The target is a putative ABC transporter ATP-binding protein from Paucilactobacillus hokkaidonensis.

Target sequence: MEKALLELNQIGQTDVELQKVNLTIMPTDFVAIVGLNSVNKHALIEFVTGSRQPKNGEVNWTGTRSVRVISQHNRTDLIKATAEQRFRLALARSLVNRPSLLILDDPFGSLNMAVKRELYQLVNKIGTQMKAAVLLLTHDVNEAARMAQRVIGIRNGSNQFEECGARGCDEQKIDQVTDSLFNDLVNVAY

Starting minibinder: DDDDDDLLKFKLKLKGKGYKPLFEAMLKIFKETKEQGEELSFNEIIIIIPVVFKDPKEQKALIKAIKKKAKKKGMDYKDAMIEILEEVLEDDD

Structure prediction before any mutation:
């Protein structure tokens, strides 16, 4: 029986706006989370990387914790690097260390759509070929639908829904899943 | 045999010094990783190179040069990559 790479069980901490979060990531999974705000997103990343321990719940790894985080504010030695160059160099730096989990923290921000689609394909290929799990934290439900196998909605500090993504599917299916995710996020408010 | 190394150096000169800072960034990445002791397989190298170098002709030339140097000198691919990057940067004084 295949074991989970990472499990978050009943993570709760009100001062970082998390009430009850559960997450299971299998080796080589591509999982997206939508609905987080900046406060609980940052806290969740800290709990996963181990730089902070949650007050409630557990973070369990199988084997050695080997996680890298890529964001919009990646360090680079390349002076005057574009956002795309910063992402690409950060990705290369992560991959040379062969992480078991790659966290993409709202990574595509201000990039134009042509560049984003190129990077989507790059990340999709790398997740498979390097046998790394990917956790995408994004505000953009289309990114989640396009890239992930599973999309988890976390809003109001707790899991609200989980849907199949459209990873590897055509544009019609991606649009269909995007609409479903958008509707689910809106309906959480009610 | 040495034509692949000259081709890479020639292409760098044609594109001016715009590639120098990128090569320096890559060299630093690989040197930092070398100190941690893990080897990279050829398959991992061919996955990583396209992450930074978007031009397919540059990708092919660099991959070929790395493979040739590693085989000729009996070194792992990470070390071969480091040596090639050092050679390109050294000639661009």
């Amino acid at each position: 029986m295949e074991k989970a790479l990472l499990e978050l069980n009943q993570i709760g901490q009100t001062d970082v706006e998390l009430q009850k979060v559960n997450l299971t990531i299998m080796p080589t999974d591509f999982v997206a989370i939508v609905g987080l705000n900046s406060v609980n997103k940052h806290a969740l990343i800290e709990f996963v990387t181990g730089s902070r321990q949650p007050k409630n719940g557990e973070v369990n790894w199988t084997g050695t914790r080997s996680v890298r985080v890529i964001s919009q504010h990646n360090r680079t030695d390349l002076i005057k690097a574009t956002a795309e160059q910063r992402f690409r160099l950060a990705l290369a730096r992560s991959l040379v260390n062969r992480p078991s989990l790659l966290i993409l923290d709202d990574p595509f921000g201000s990039l134009n759509m042509a560049v984003k689609r190129e990077l989507y394909q790059l990340v999709n290929k790398i997740g498979t070929q390097m046998k790394a799990a990917v956790l995408l934290l994004t505000h953009d439900v289309n990114e989640a639908a396009r890239m992930a196998q599973r999309v988890i909605g976390i809003r109001n500090g707790s899991n609200q829904f989980e849907e199949c993504g459209a990873r590897g599917c055509d544009e019609q299916k991606i649009d269909q899943v995007t609409d479903s995710l958008f509707n689910d996020l809106v309906n959480v408010a009610y | 045999d040495d034509d692949d190394d000259d081709l890479l150096k020639f292409k760098l000169k044609l594109k001016g010094k715009g590639y120098k800072p990128l090569f320096e960034a890559m060299l630093k990445i690989f040197k930092e990783t070398k100190e941690q002791g893990e080897e990279l397989s050829f398959n991992e190298i061919i996955i990583i190179i396209p992450v930074v170098f978007k031009d397919p002709k540059e990708q092919k030339a660099l991959i070929k040069a790395i493979k040739k140097k590693a085989k000729k000198k009996g070194m792992d691919y990470k070390d071969a990559m480091i040596e090639i990057l050092e050679e390109v940067l050294e000639d661009d004084d």

All structures and outcomes here come from computation, not from experiment.

## Design 1

With tyrosine in place of the binder's Leu40 and glutamine in place of Glu44, does it become less sticky? Yes, it is predicted to. Tyr40 keeps the loop against target Val96 and adds a hydrogen bond to that residue's backbone. Neutral Gln44, however, loses the salt bridge to target Arg98, which may outweigh the gain.

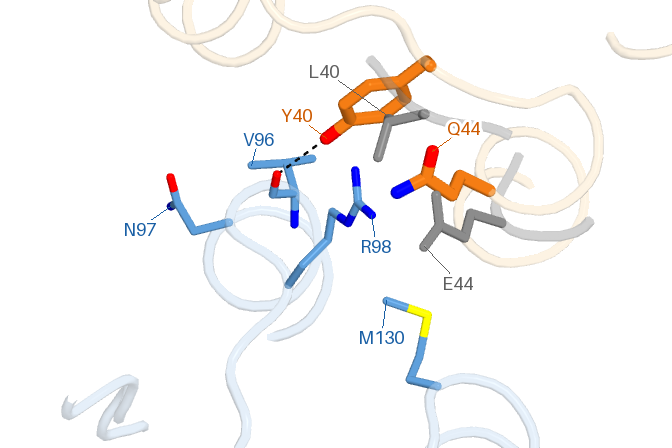
Leu40 to tyrosine and Glu44 to glutamine near target Val96 and Arg98, with old side chains gray, new ones orange and target residues blue. Here and below, any dashes link polar atoms that lie close in one sampled model; the discussion ignores those that don't recur across predictions.

## Design 2

Do leucine in place of Val51 and serine in place of Val52 affect binding? They seem to: predicted binding weakens sharply, and no reliable complex emerges. In helix 3, Val51 nestles among target Arg88, Leu91, Ala92, Leu122 and Ile126, while Val52 covers target Leu89. Leucine may crowd the first site, and polar serine may suit the second poorly.

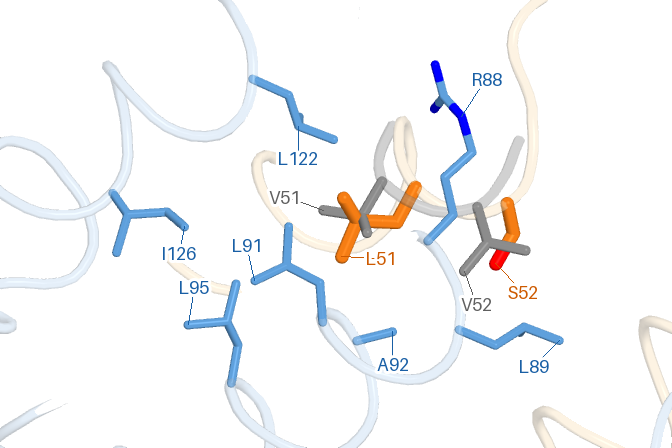
Val51 to leucine and Val52 to serine near target Arg88, Leu89 and Leu91.

## Design 3

Should we expect glutamine in place of Glu32 and tyrosine in place of Glu44 to leave binding intact, or change it? Change it, for the worse in the model. Salt bridges to target Arg93 and Arg98 disappear, as does binder Lys28's to target Asp77. Tyr44's hydrogen bond to the target's Leu95 backbone apparently cannot compensate.

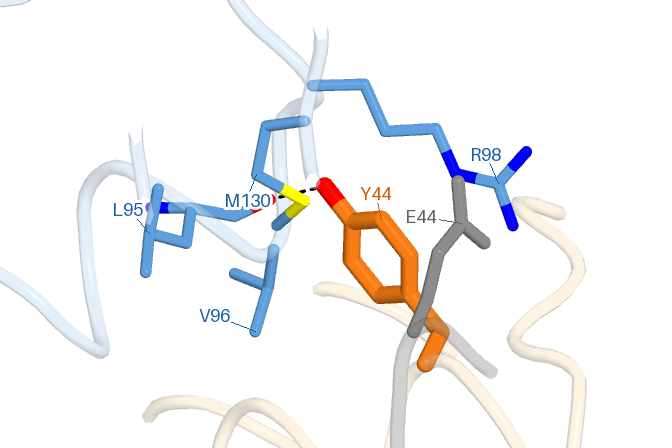
Glu44 to tyrosine near target Leu95 and Arg98.

## Design 4

Would tyrosine in place of Leu22 and histidine in place of Ile47 make binding weaker or stronger? Weaker, the prediction says. Tyr22 retains target Leu89 and reaches Gln85, and His47 retains target Gln129 and Met130. More polar rings may suit these partly greasy surfaces less well, and binder Thr33 and Glu44 also lose packing.

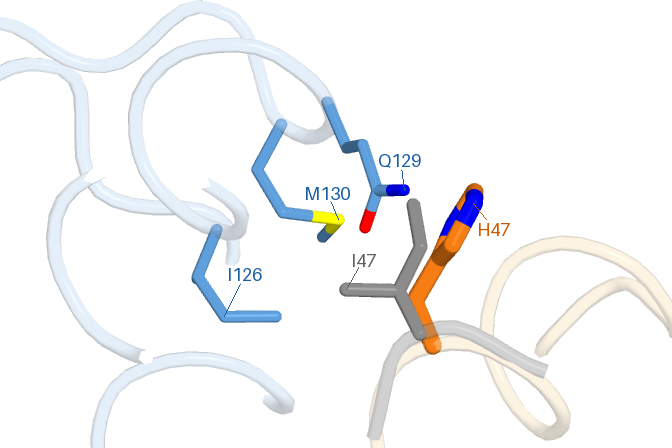
Ile47 to histidine near target Gln129 and Met130.

## Design 5

How does a design with isoleucine in place of Pro21 and aspartate in place of Glu44 stack up against the running best? Ahead, on predicted binding. Position 21, in helix 2, trades target Leu78 for Lys80 and Ala81, and neighboring Leu22 gains target Gln85. The shorter Asp44 leaves target Met130 but preserves the Arg98 salt bridge. Either substitution could be responsible, and both carry forward.

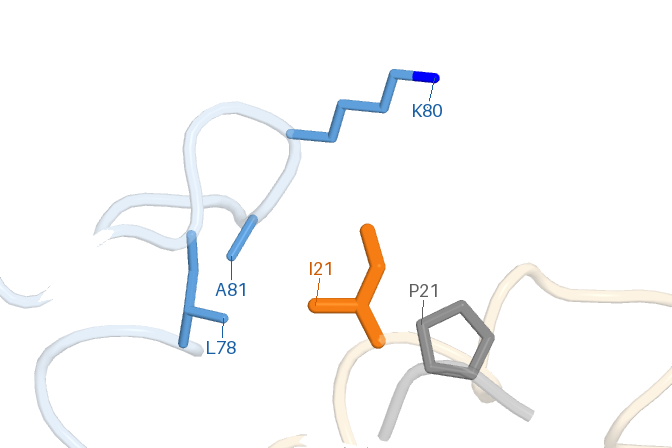
Pro21 to isoleucine near target Leu78, Lys80 and Ala81.

## Design 6

With glutamine in place of Ile29 and arginine in place of Pro50, does the binder lose grip? Yes, a great deal, as modelled. Gln29 keeps target Val96 but leaves Arg93, and binder Val52 parts from target Leu89. Arg50 only grazes the target's like-charged Arg88. Lost nonpolar packing is a plausible cause.

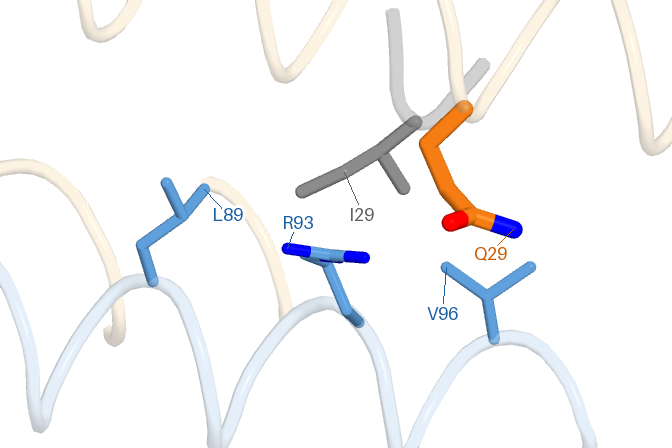
Ile29 to glutamine near target Arg93 and Val96.

## Design 7

Do alanine in place of Ile21 and serine in place of Asp44 make a difference? Apparently so: computed binding weakens. Small Ala21 no longer reaches target Lys80 and Ala81, while Ser44 offers target Arg98 a hydrogen bond without a complementary charge. Both losses may matter.

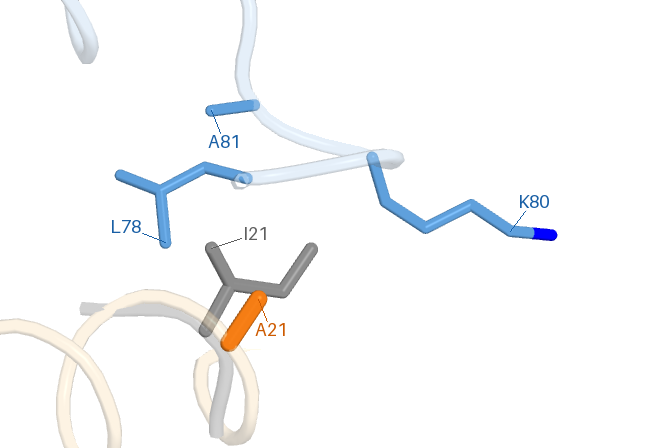
Ile21 to alanine near target Leu78, Lys80 and Ala81.

## Design 8

Should valine in place of Ile48 and tyrosine in place of Lys54 preserve binding, or alter it? The prediction is a large change for the worse. The shorter Val48 merely brushes target Val96, where isoleucine sits firmly. In the loop, Tyr54 still lies against target Arg88 but forfeits the salt bridges to target Glu84 and Glu118.

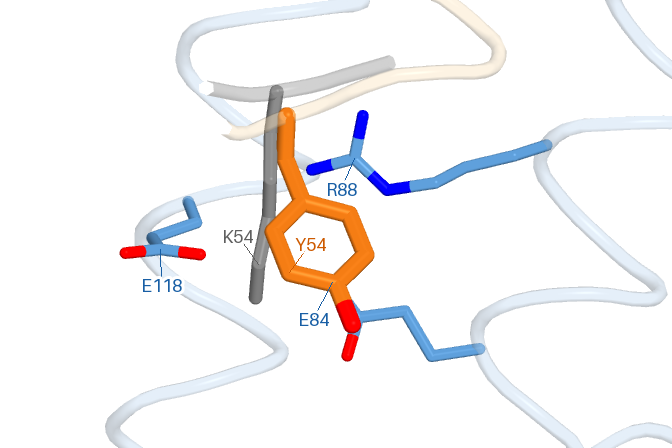
Lys54 to tyrosine near target Glu84, Arg88 and Glu118.

## Design 9

Would valine in place of Ile21 and alanine in place of Ile48 loosen binding or tighten it? It is predicted to loosen greatly. With no dependable placement of the binder, the new contacts are unknown. Both side chains shrink, plausibly withdrawing packing from target Lys80, Ala81 and Val96.

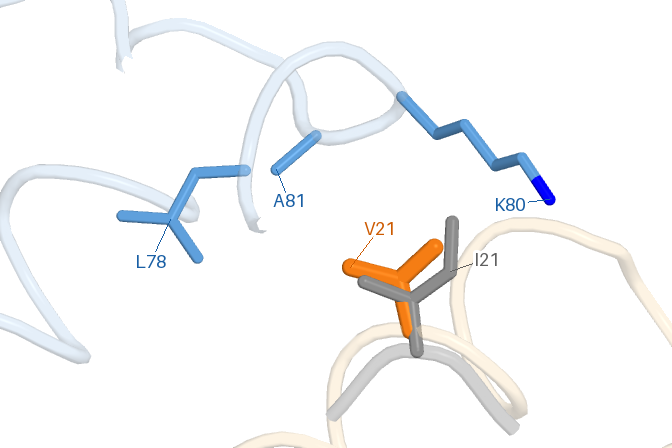
Ile21 to valine near target Lys80 and Ala81.

## Design 10

Where do asparagine in place of Ala25 and phenylalanine in place of Ile48 put us against the running best? Behind it in modelled binding. Asn25 adds target Leu78 to Leu89, and Phe48 adds target Leu95 to Val96, so the contacts alone do not explain the decline. Touching more need not mean fitting better.

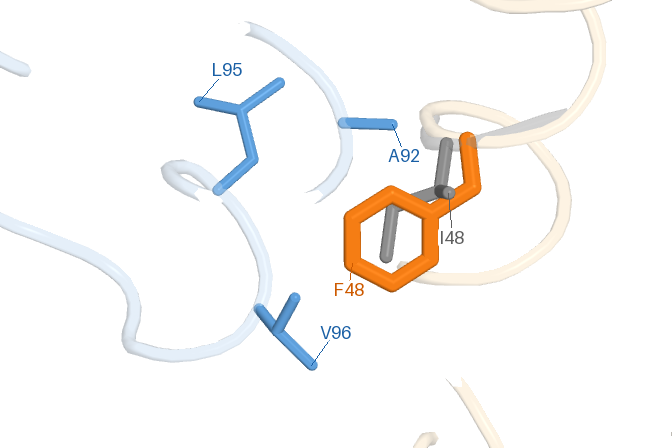
Ile48 to phenylalanine near target Leu95 and Val96.

## Design 11

With lysine in place of Glu38 and alanine in place of Val51, does the binder become less sticky? No, it is predicted to become stickier, and both substitutions join the running best. Lys38 turns a glancing loop contact with target Asn97 into a hydrogen bond. Ala51 sheds much of valine's packing but keeps target Leu91 and its backbone hydrogen bond to target Arg88. A smaller residue may seat the helix more comfortably, though neither substitution is tested alone.

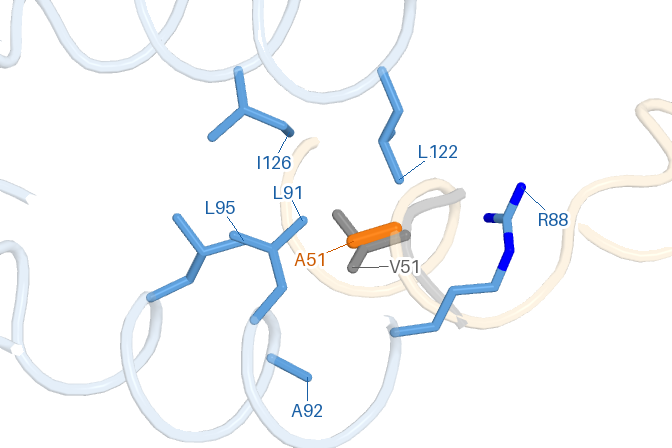
Val51 to alanine near target Arg88, Leu91 and Ala92.

## Design 12

Do isoleucine in place of Pro50 and proline in place of Lys54 affect binding? They don't appear to: the prediction is about level, and the running best stands. Pro54 keeps target Arg88 but loses the bridges to Glu84 and Glu118, while Ile50 gains packing against target Lys125. Either the gain offsets the loss, or those bridges contribute little.

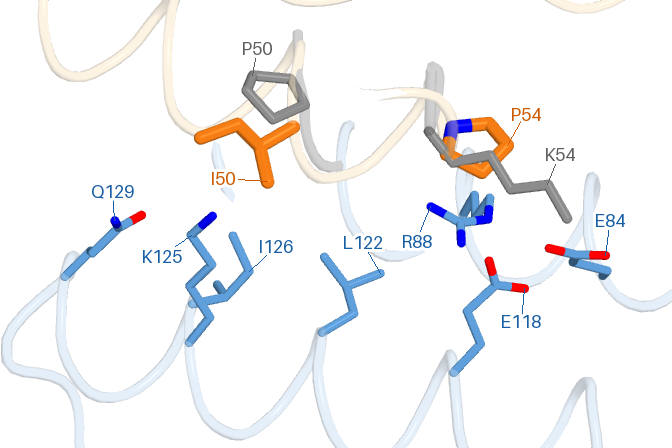
Pro50 to isoleucine and Lys54 to proline near target Glu84, Arg88, Glu118 and Lys125.

## Design 13

Should we expect glutamine in place of Asp44 and histidine in place of Lys54 to leave binding intact? No, computed binding becomes much worse. Gln44 rests against target Arg98 and His54 hydrogen-bonds to target Glu118, but neither keeps a salt bridge. Given the earlier designs, the missing charge at 44 probably contributes.

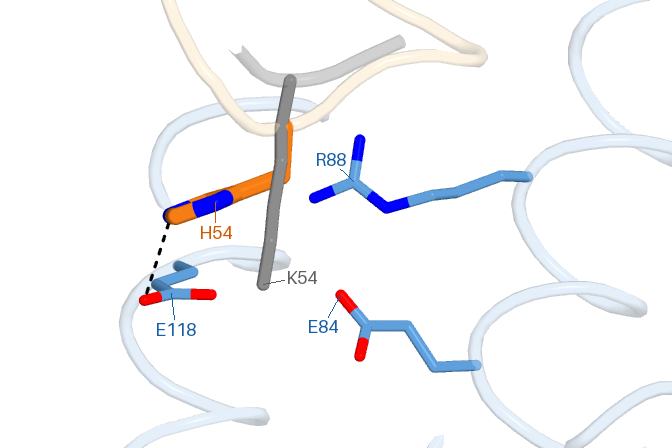
Lys54 to histidine near target Glu84 and Glu118.

## Design 14

Would histidine in place of Ile48 and glutamate in place of Lys72 give weaker binding, or stronger? Far weaker, by prediction. Position 72, in helix 4, has no lasting target contact either way. His48 hydrogen-bonds to the target's Ala92 backbone, but binder Met26, Ile29 and Lys54 all lose packing. A polar ring against target Leu95 and Val96 may disturb the wider fit.

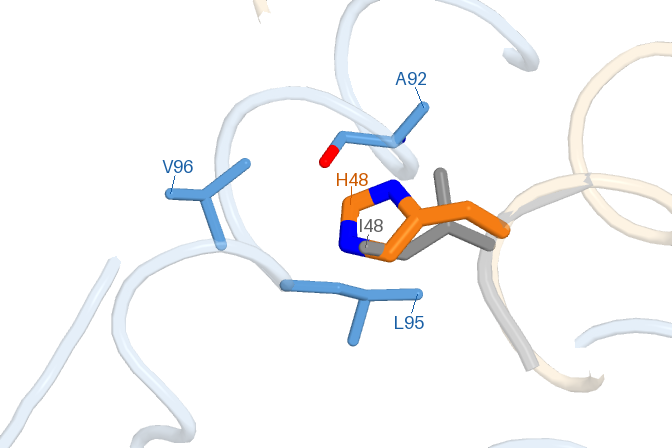
Ile48 to histidine near target Ala92, Leu95 and Val96.

## Design 15

How does histidine in place of Ile48, with proline in place of Lys54, compare with the running best? It falls far behind in predicted binding, leaving no trustworthy complex to inspect. Since Pro54 is tolerated alongside Ile50, suspicion falls mainly on His48 and its hydrophobic surroundings.

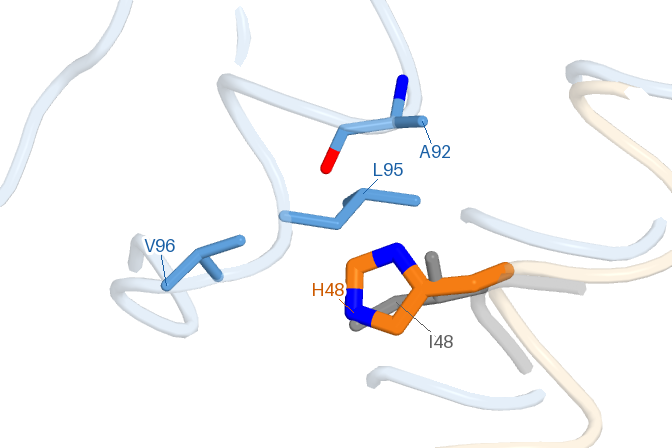
Ile48 to histidine beside target Ala92, Leu95 and Val96.

## Design 16

With glutamine in place of Lys17 and leucine in place of Met26, does the binder hold less tightly? Yes, according to the model. Neither residue at 17 steadily touches the target. Branched Leu26 scarcely reaches target Leu89, and binder Val52 loses it too, suggesting that methionine's flexible length is useful here.

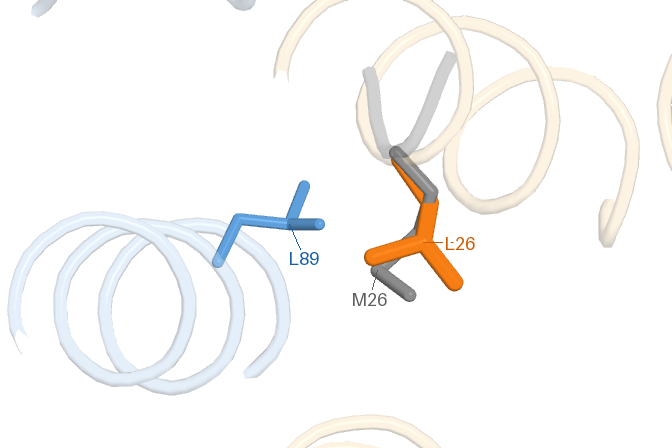
Met26 to leucine near target Leu89.

## What the target wants

The best design overall is design 11, which differs from the start by Ile21, Lys38, Asp44 and Ala51.

Final sequence: DDDDDDLLKFKLKLKGKGYKILFEAMLKIFKETKEQGKELSFNDIIIIIPAVFKDPKEQKALIKAIKKKAKKKGMDYKDAMIEILEEVLEDDD

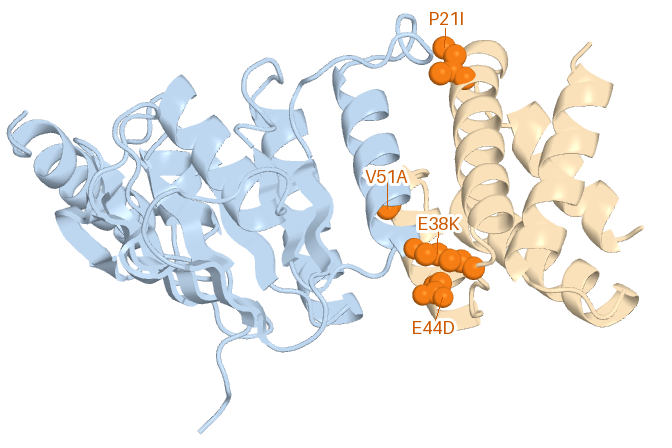
The final complex, with the target pale blue, the binder pale orange and the substituted side chains as orange spheres.

The predictions favor a nonpolar binder face: Leu22, Ala25, Met26 and Val52 around target Leu89, then Ile29, Leu40 and Ile48 around target Val96, and Ile47 against target Met130. They also favor acids at binder positions 32 and 44, facing target Arg93 and Arg98. Isoleucine's reach at 21, a hydrogen-bonding lysine at 38 and a small residue at 51 accompany the gains. Lys54 pairs with target glutamates, although it is replaceable in one combination.

Because the substitutions come in pairs, preferences at single positions remain inferences. With that caution, the predictions argue against removing the charge at 44, enlarging 51, shortening 21 or 26, and putting polar groups in the nonpolar face. They especially favor keeping isoleucine at 48, where every replacement tried, whether smaller, larger or more polar, accompanies weaker predicted binding.